Scientist: The target is an adhesin domain-containing protein from Flavobacteriaceae: MHIETAKTQTISIQSLAEGEHSEDVVLITQIKSNTLYISSIYQPLFVADNDKLSAHKVLSVEYKLVIPEQLNLSISSSIASVFLFGNYNKVTTELMNGSFFAKSFKGDLLVNTIHGDIEVETHQATAEASSKHGKVDQAVLGNGNNQITLNSINGNIRISKSE

The starting minibinder is: QIKTGTFYYKAGKLRPKDKDADEPDGVIAIAFIDLEELEKLLKELEKDESLKGLFNDPEFKELIKKVKDDPEAFSEFIRMITIYLMKN

A model of the two together, with the target as the first chain:
């Protein structure tokens, strides 16, 4: 999943689905209370005795989003890695199995992952990073008003300073 | 197969962060849930001794009933597990 910001007033979404049963992946969009919800809940209806062999065959879905700067973004996924670029008001990410990568990031950030690494390149922020079973490598950031909180159970965390 | 979509946010101008406003800025909420992977994780977590207190919590039990159908419940589920594991 790739997300970047642009100087625009539109939200664009592109999805690429490849492999077996790719037509069964449905993207649901809904607007409620000034929020755009983008979701997909995937469960194959057909489950044969050997489905673990065939169901784990090649199904690949990639999402690319281009959104306006300074929005609030919330992401949750059972299995996905997230790549972010740009300028946000606040980003909250909750992952079961997946890594989080932010490059040239600015904004408030909260990331929780159970199984996955976290890498954030940013500047002028107050950051807290904790990994229960992994390593934390945190560069010195200039102090700033943005708050960054990163938590992983089984992953490594790296915070680097952008230029 | 490539699928594309463009959405216009028409509840007014998209607003940059410009003050301590009571009104929320535009929000995008994204959830992608694979129910087979969720079931596998739930079975693993139920065996984890360090999570016994959480799985006995009535609020958490109620949340588990919703995670398959409600992206917000799914997000809260991951948050509660992560926070609990970081404390213990």
């Amino acid at each position: 999943m790739h997300i970047e910001t642009a100087k625009t007033q539109t939200i664009s979404i592109q999805s690429l689905a490849e492999g077996e049963h790719s037509e069964d992946v449905v993207l649901i969009t809904q607007i409620k209370s000034n929020t755009l919800y983008i979701s997909s809940i995937y469960q194959p209806l057909f489950v044969a005795d050997n489905d673990k062999l065939s169901a784990h065959k090649v199904l690949s879905v990639e999402y690319k989003l281009v959104i306006p700067e300074q929005l609030n973004l919330s992401i949750s996924s059972s299995i996905a890695s997230v790549f972010l670029f740009g300028n946000y008001n606040k980003v909250t990410t909750e992952l079961m199995n997946g890594s989080f990568f932010a490059k040239s990031f600015k904004g408030d950030l909260l990331v929780n992952t159970i199984h996955g690494d976290i890498e954030v390149e940013t500047h002028q922020a107050t950051a807290e990073a904790s990994s229960k079973h992994g390593k934390v490598d945190q560069a010195v950031l200039g102090n700033g008003n943005n708050q960054i909180t990163l938590n992983s159970i089984n992953g490594n965390i790296r915070i680097s300073k952008s230029e | 197969q490539i699928k594309t979509g463009t959405f216009y946010y028409k509840a007014g101008k998209l607003r940059p962060k410009d003050k301590d406003a009571d009104e929320p800025d535009g929000v995008i909420a994204i959830a992608f849930i694979d129910l087979e992977e969720l079931e596998k994780l739930l079975k693993e977590l139920e065996k984890d001794e360090s999570l016994k207190g959480l799985f006995n919590d009535p609020e958490f039990k109620e949340l588990i009933k919703k995670v398959k159908d409600d992206p917000e419940a799914f997000s809260e589920f991951i948050r509660m597990i992560t926070i609990y594991l970081m404390k213990n």

Colleague: The structures and binding effects here are model predictions, and experiments might show something different.

Scientist: What does changing the binder's leucine 38 to phenylalanine do?

Colleague: The predicted effect is positive, so this variant becomes the incumbent. Both residues rest against target Met96 from the binder's first helix, and an aromatic ring may cover the methionine better. Binder Glu44 also gains a hydrogen bond to target His115.

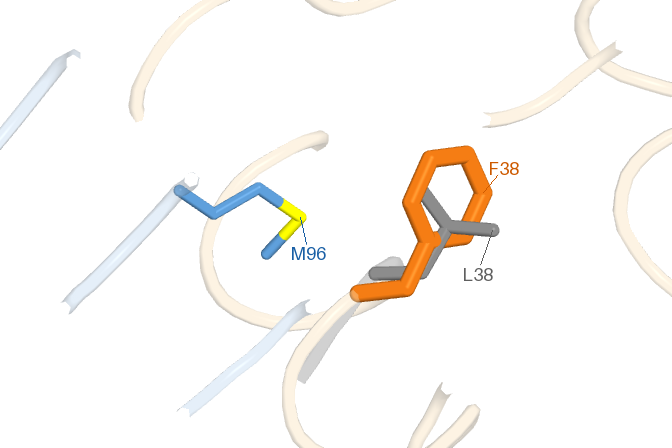
Leucine 38 to phenylalanine, with the old side chain gray, the new one orange and target Met96 blue. Here and below, any dashes link polar atoms that lie close in one sampled model; a bond that most other predictions lack is treated as absent in the text.

Scientist: What about arginine 15 to glutamine, alanine 29 to glycine and glutamate 44 to glutamine?

Colleague: They are predicted to impair binding. In the binder's second strand, Gly29 keeps its backbone bonds but lacks the methyl that touched target Tyr37. Gln44 loses the bond to target His115. Either loss could matter.

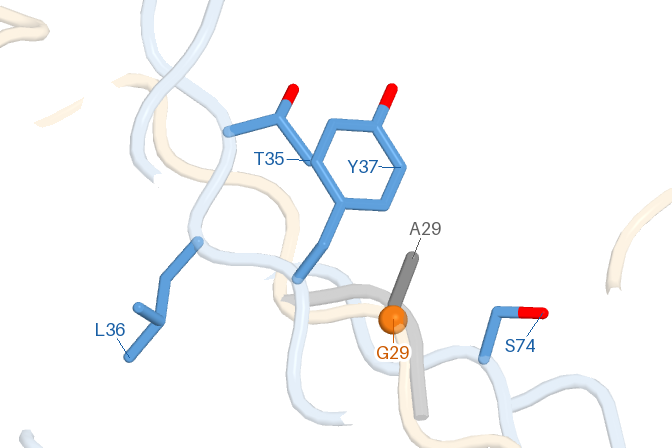
Alanine 29 to glycine, near target Leu36 and Tyr37.

Scientist: And valine 27 to leucine, isoleucine 28 to valine, glutamate 37 to valine and glutamate 44 to leucine?

Colleague: The predicted effect is neutral, so the incumbent stays. On the second strand, Leu27 reaches target Leu73, while the shorter Val28 gives up target Ile11, Ile67 and Leu71. Val37 adds target Ser78, and Leu44 loses target His115. Gains and losses may cancel.

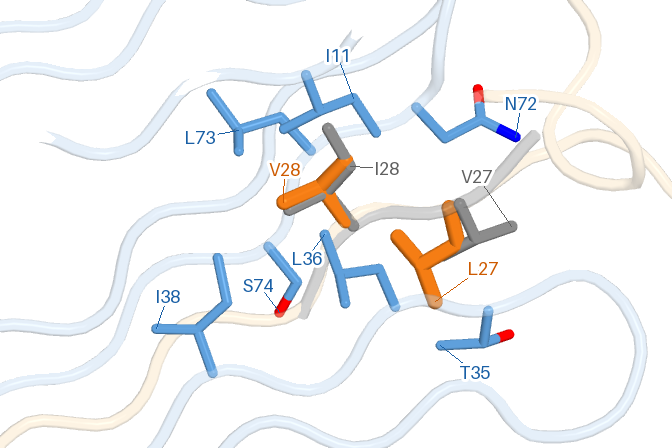
Isoleucine 28 to valine and valine 27 to leucine, near target Ile11, Asn72 and Leu73.

Scientist: Glutamine 1 to glutamate, valine 27 to asparagine, isoleucine 33 to leucine and arginine 79 to valine?

Colleague: Here the predicted effect is negative. Asn27 adds a hydrogen bond to target Asn72, but Val79, in the fourth helix, cannot keep arginine's salt bridge to target Glu94. That lost charge pair is a plausible cause.

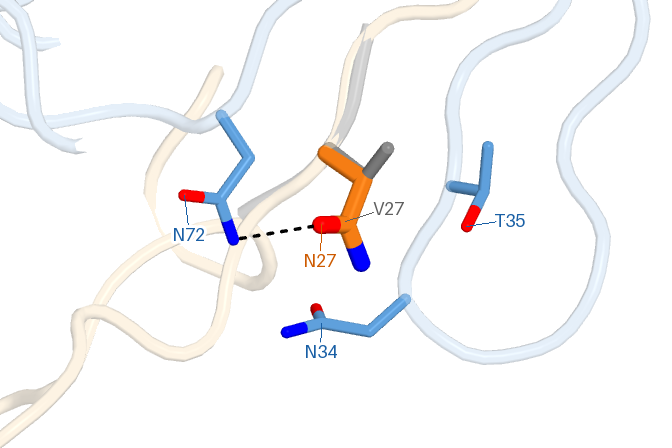
Valine 27 to asparagine, beside target Asn34, Thr35 and Asn72.

Scientist: How about tyrosine 8 to tryptophan, arginine 15 to serine, phenylalanine 32 to tyrosine and lysine 68 to leucine?

Colleague: This variant is predicted to impair binding. Trp8 gains contact with target Thr10, but Tyr32, on the second strand, trades target Met1, Leu27, Ile38, Ser39 and Tyr63 for Val61. Its hydroxyl may not suit that largely nonpolar pocket.

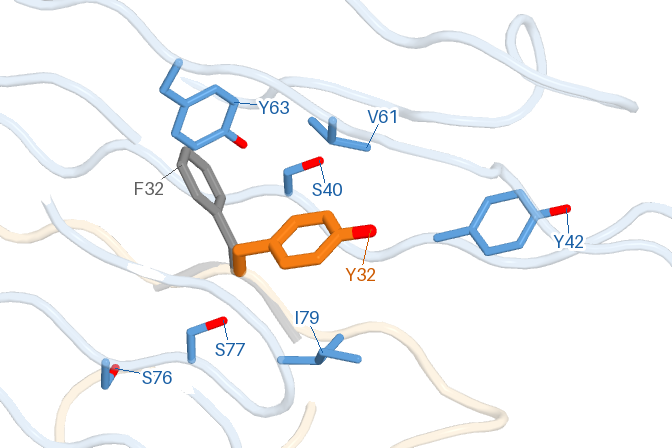
Phenylalanine 32 to tyrosine, near target Ser40, Val61 and Tyr63.

Scientist: Glycine 5 to serine, proline 24 to arginine, glutamate 37 to tyrosine and isoleucine 78 to methionine?

Colleague: Their predicted effect is negative. In the fourth helix, Met78 adds target Leu95 and Ile114, while binder Ile81 loses its contact with the latter. Ser5 gains a backbone bond to target Ile13. The contacts offer no clear explanation.

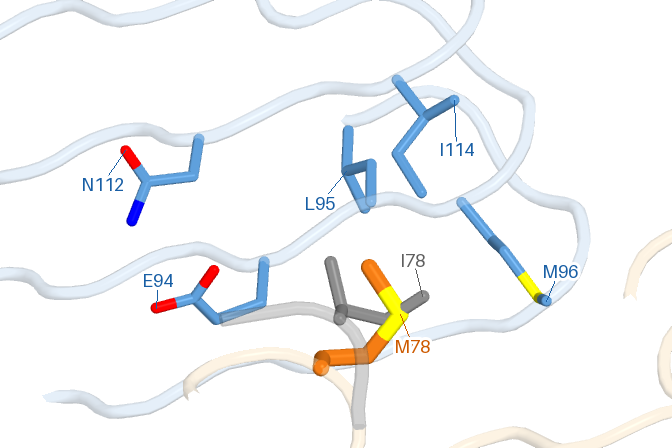
Isoleucine 78 to methionine, near target Leu95, Met96 and Ile114.

Scientist: What happens with alanine 29 to leucine, isoleucine 30 to phenylalanine, isoleucine 33 to threonine and phenylalanine 74 to tryptophan?

Colleague: They are predicted to impair binding severely. The second strand loses backbone bonds to target Leu36, Ser40, Tyr42 and Ser74. Bulkier side chains may wedge it away from the target strands it pairs with, though no change is isolated.

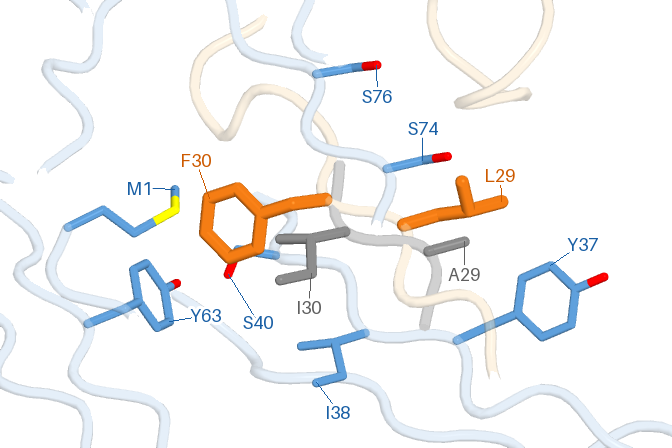
Isoleucine 30 to phenylalanine and alanine 29 to leucine, near target Tyr37, Ile38 and Tyr63.

Scientist: Glutamate 72 to aspartate, arginine 79 to methionine and isoleucine 81 to glutamate?

Colleague: The predicted effect is strongly negative. All lie in the fourth helix. The salt bridge to target Glu94 disappears again, as does binder Ser75's bond to target Ser76. Glu81 also puts a charge against nonpolar target Ile114, which is probably costly.

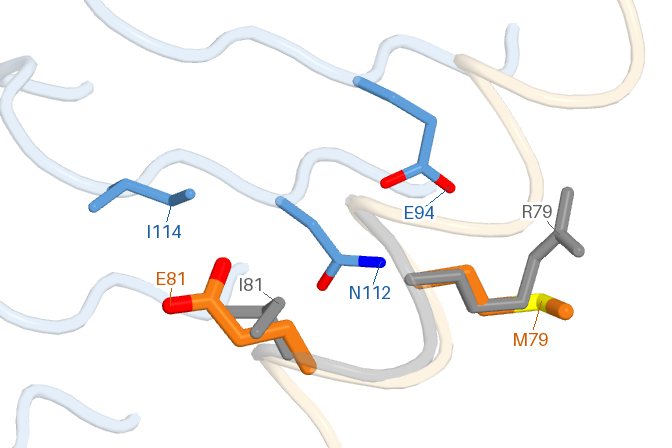
Arginine 79 to methionine and isoleucine 81 to glutamate, near target Glu94 and Ile114.

Scientist: And glutamine 1 to methionine, valine 27 to leucine and aspartate 69 to isoleucine?

Colleague: These are predicted to impair binding. Leu27 again reaches target Leu73, and the two loop positions still only graze the target. Binder Phe38 loses target Met96, which may contribute.

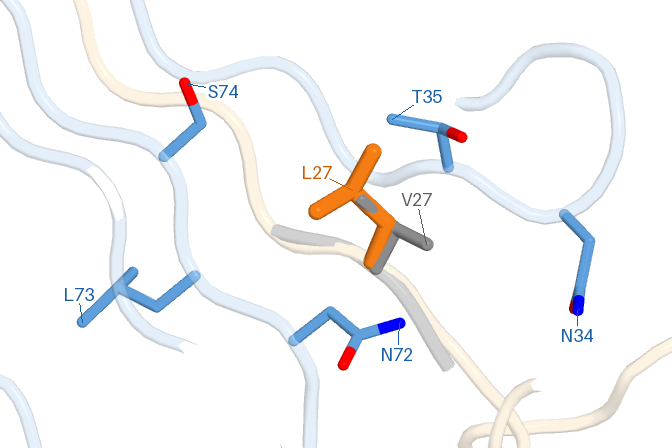
Valine 27 to leucine, beside target Thr35, Asn72 and Leu73.

Scientist: Isoleucine 30 to tyrosine, phenylalanine 74 to histidine, isoleucine 81 to leucine and threonine 82 to leucine?

Colleague: The combined predicted effect is negative. Both leucines broaden their contacts, but Tyr30 exchanges target Leu73 and Ile75 for Tyr63, as Phe30 did, suggesting that rings fit poorly there. His74 forms hydrogen bonds to target Ser76 and Ser78 but leaves Met96.

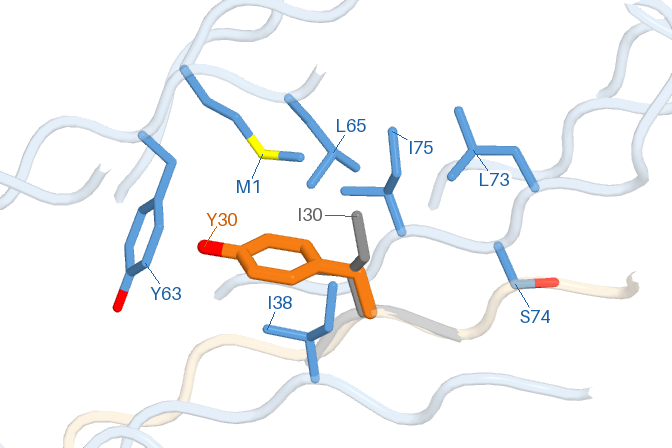
Isoleucine 30 to tyrosine, near target Tyr63, Leu73 and Ile75.

Scientist: What of threonine 6 to aspartate, glutamate 36 to proline and glutamate 37 to arginine?

Colleague: That set is predicted to impair binding. In the first helix, Pro36 meets target Pro44 and Arg37 still touches target Ile79, but binder Glu44 loses target His115. Proline might shift the helix, though the cause is unclear.

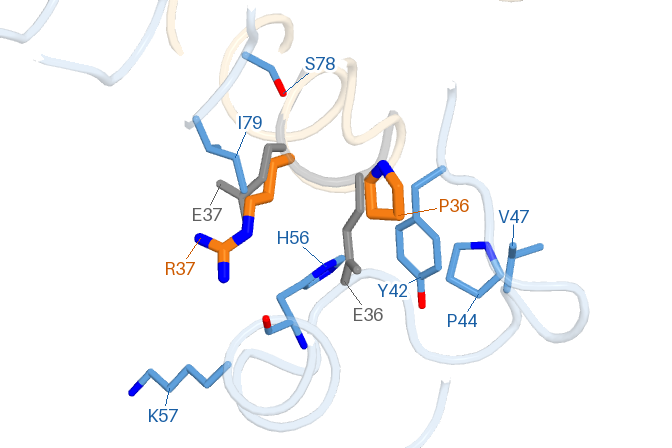
Glutamate 37 to arginine and glutamate 36 to proline, near target Pro44 and Ile79.

Scientist: Aspartate 25 to arginine, isoleucine 30 to valine and alanine 31 to asparagine?

Colleague: Together they are predicted to improve binding, and all enter the incumbent. Where aspartate hardly reached the target, loop residue Arg25 forms hydrogen bonds with target Asn34, Gln70 and Asn89. Val30 keeps most of isoleucine's packing. The loop's new bonds may outweigh the backbone pairing lost at binder Asn31 and Ile33.

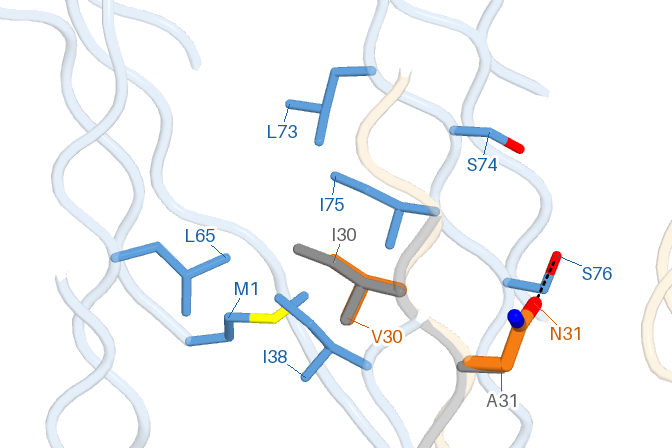
Isoleucine 30 to valine and alanine 31 to asparagine, near target Ile38, Ile75 and Ser76.

Scientist: How do alanine 29 to valine, glutamate 44 to arginine and methionine 86 to phenylalanine fare?

Colleague: They are predicted to impair binding greatly. Arg44 loses the bond to target His115, and binder Ser75 the one to target Ser76. Yet Val29 keeps its contacts and Phe86 adds target Ile153, so the size of the drop is unexplained.

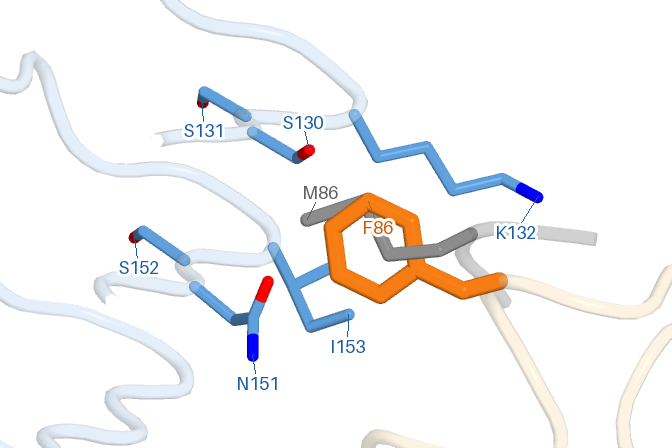
Methionine 86 to phenylalanine, near target Ser130, Lys132 and Ile153.

Scientist: And isoleucine 33 to leucine alone?

Colleague: Predicted binding is about unchanged, so isoleucine stays. Leu33 restores the second strand's backbone bonds to target Ser40 and Tyr42, but contacts elsewhere slip, including binder Asp34 with target Ile79. Extra hydrogen bonds need not bring a net gain.

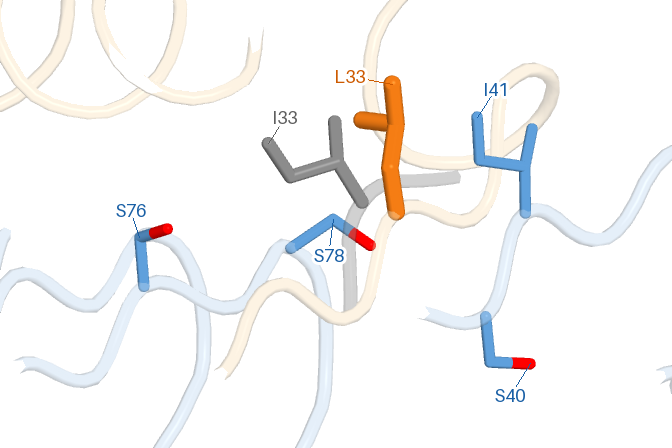
Isoleucine 33 to leucine, near target Ser40, Ile41 and Ser76.

Scientist: Leucine 41 to glutamate, phenylalanine 74 to leucine, threonine 82 to valine and methionine 86 to leucine?

Colleague: The predicted effect is positive, making this the incumbent. From the first helix, Glu41 still touches target Met96 and takes over binder Glu44's bond to target His115. In the fourth, Val82 adds target Asn151, Leu86 trades target Ser131 and Ser152 for Ile153, and Leu74 covers less than phenylalanine did. The relocated bond and aliphatic packing may both help.

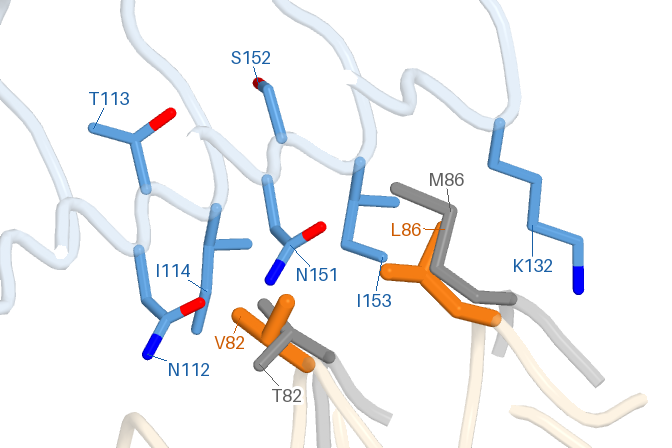
Methionine 86 to leucine and threonine 82 to valine, near target Lys132, Asn151 and Ile153.

Scientist: What about threonine 4 to asparagine, lysine 13 to alanine and isoleucine 33 to leucine?

Colleague: Their predicted effect is neutral, and the incumbent stands. On the first strand, Asn4 touches target Leu16 and bonds to target Ala17's backbone, while Leu33 loses target Ile41. These shifts may balance.

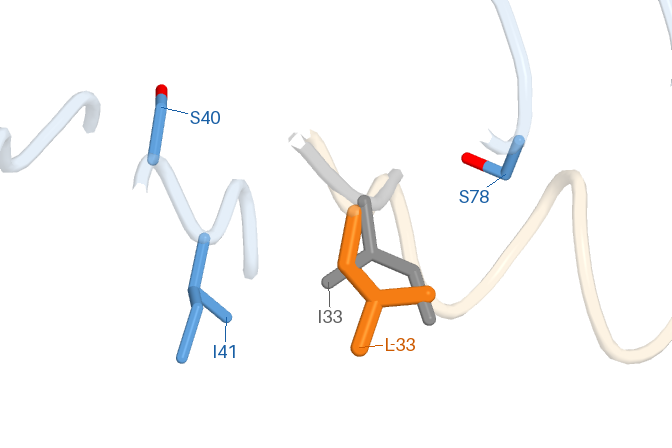
Isoleucine 33 to leucine, beside target Ser40, Ile41 and Ser78.

Scientist: Which design is best overall?

Colleague: The incumbent, carrying Arg25, Val30, Asn31, Phe38, Glu41, Leu74, Val82 and Leu86, is predicted to bind far better than the start: QIKTGTFYYKAGKLRPKDKDADEPRGVIAVNFIDLEEFEKELKELEKDESLKGLFNDPEFKELIKKVKDDPEALSEFIRMIVIYLLKN

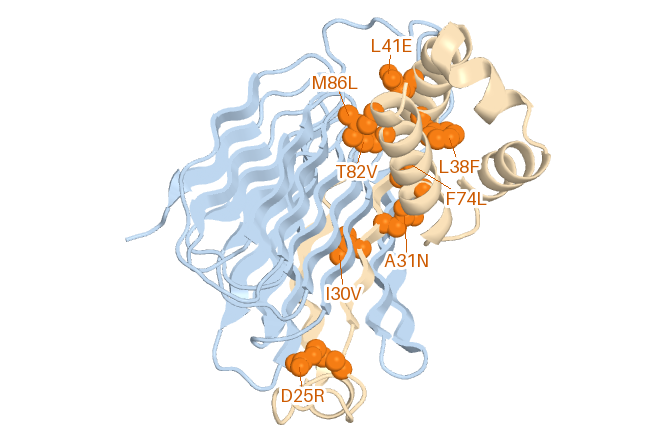
The final complex, with the target pale blue, the binder pale orange and the changed side chains as orange spheres.

Scientist: So what does this target want from a binder?

Colleague: The predictions favor a strand at binder positions 27 to 33 that pairs with target strands on both sides. It carries isoleucine at 28, alanine at 29, a branched aliphatic residue at 30 and phenylalanine at 32, with arginine in the preceding loop at 25.

On the helices, they favor Phe38 against target Met96 and aliphatic residues at 78, 81, 82 and 86 along the surface bearing target Ile114 and Ile153. The favored polar anchors are a glutamate reaching target His115 and Arg79 paired with target Glu94.

They lean against glycine or larger side chains at binder position 29, rings at 30, tyrosine at 32, an uncharged residue at 79 and glutamate at 81. Of the retained changes, only Phe38 is isolated by a variant, so most of these preferences are inferences from grouped changes.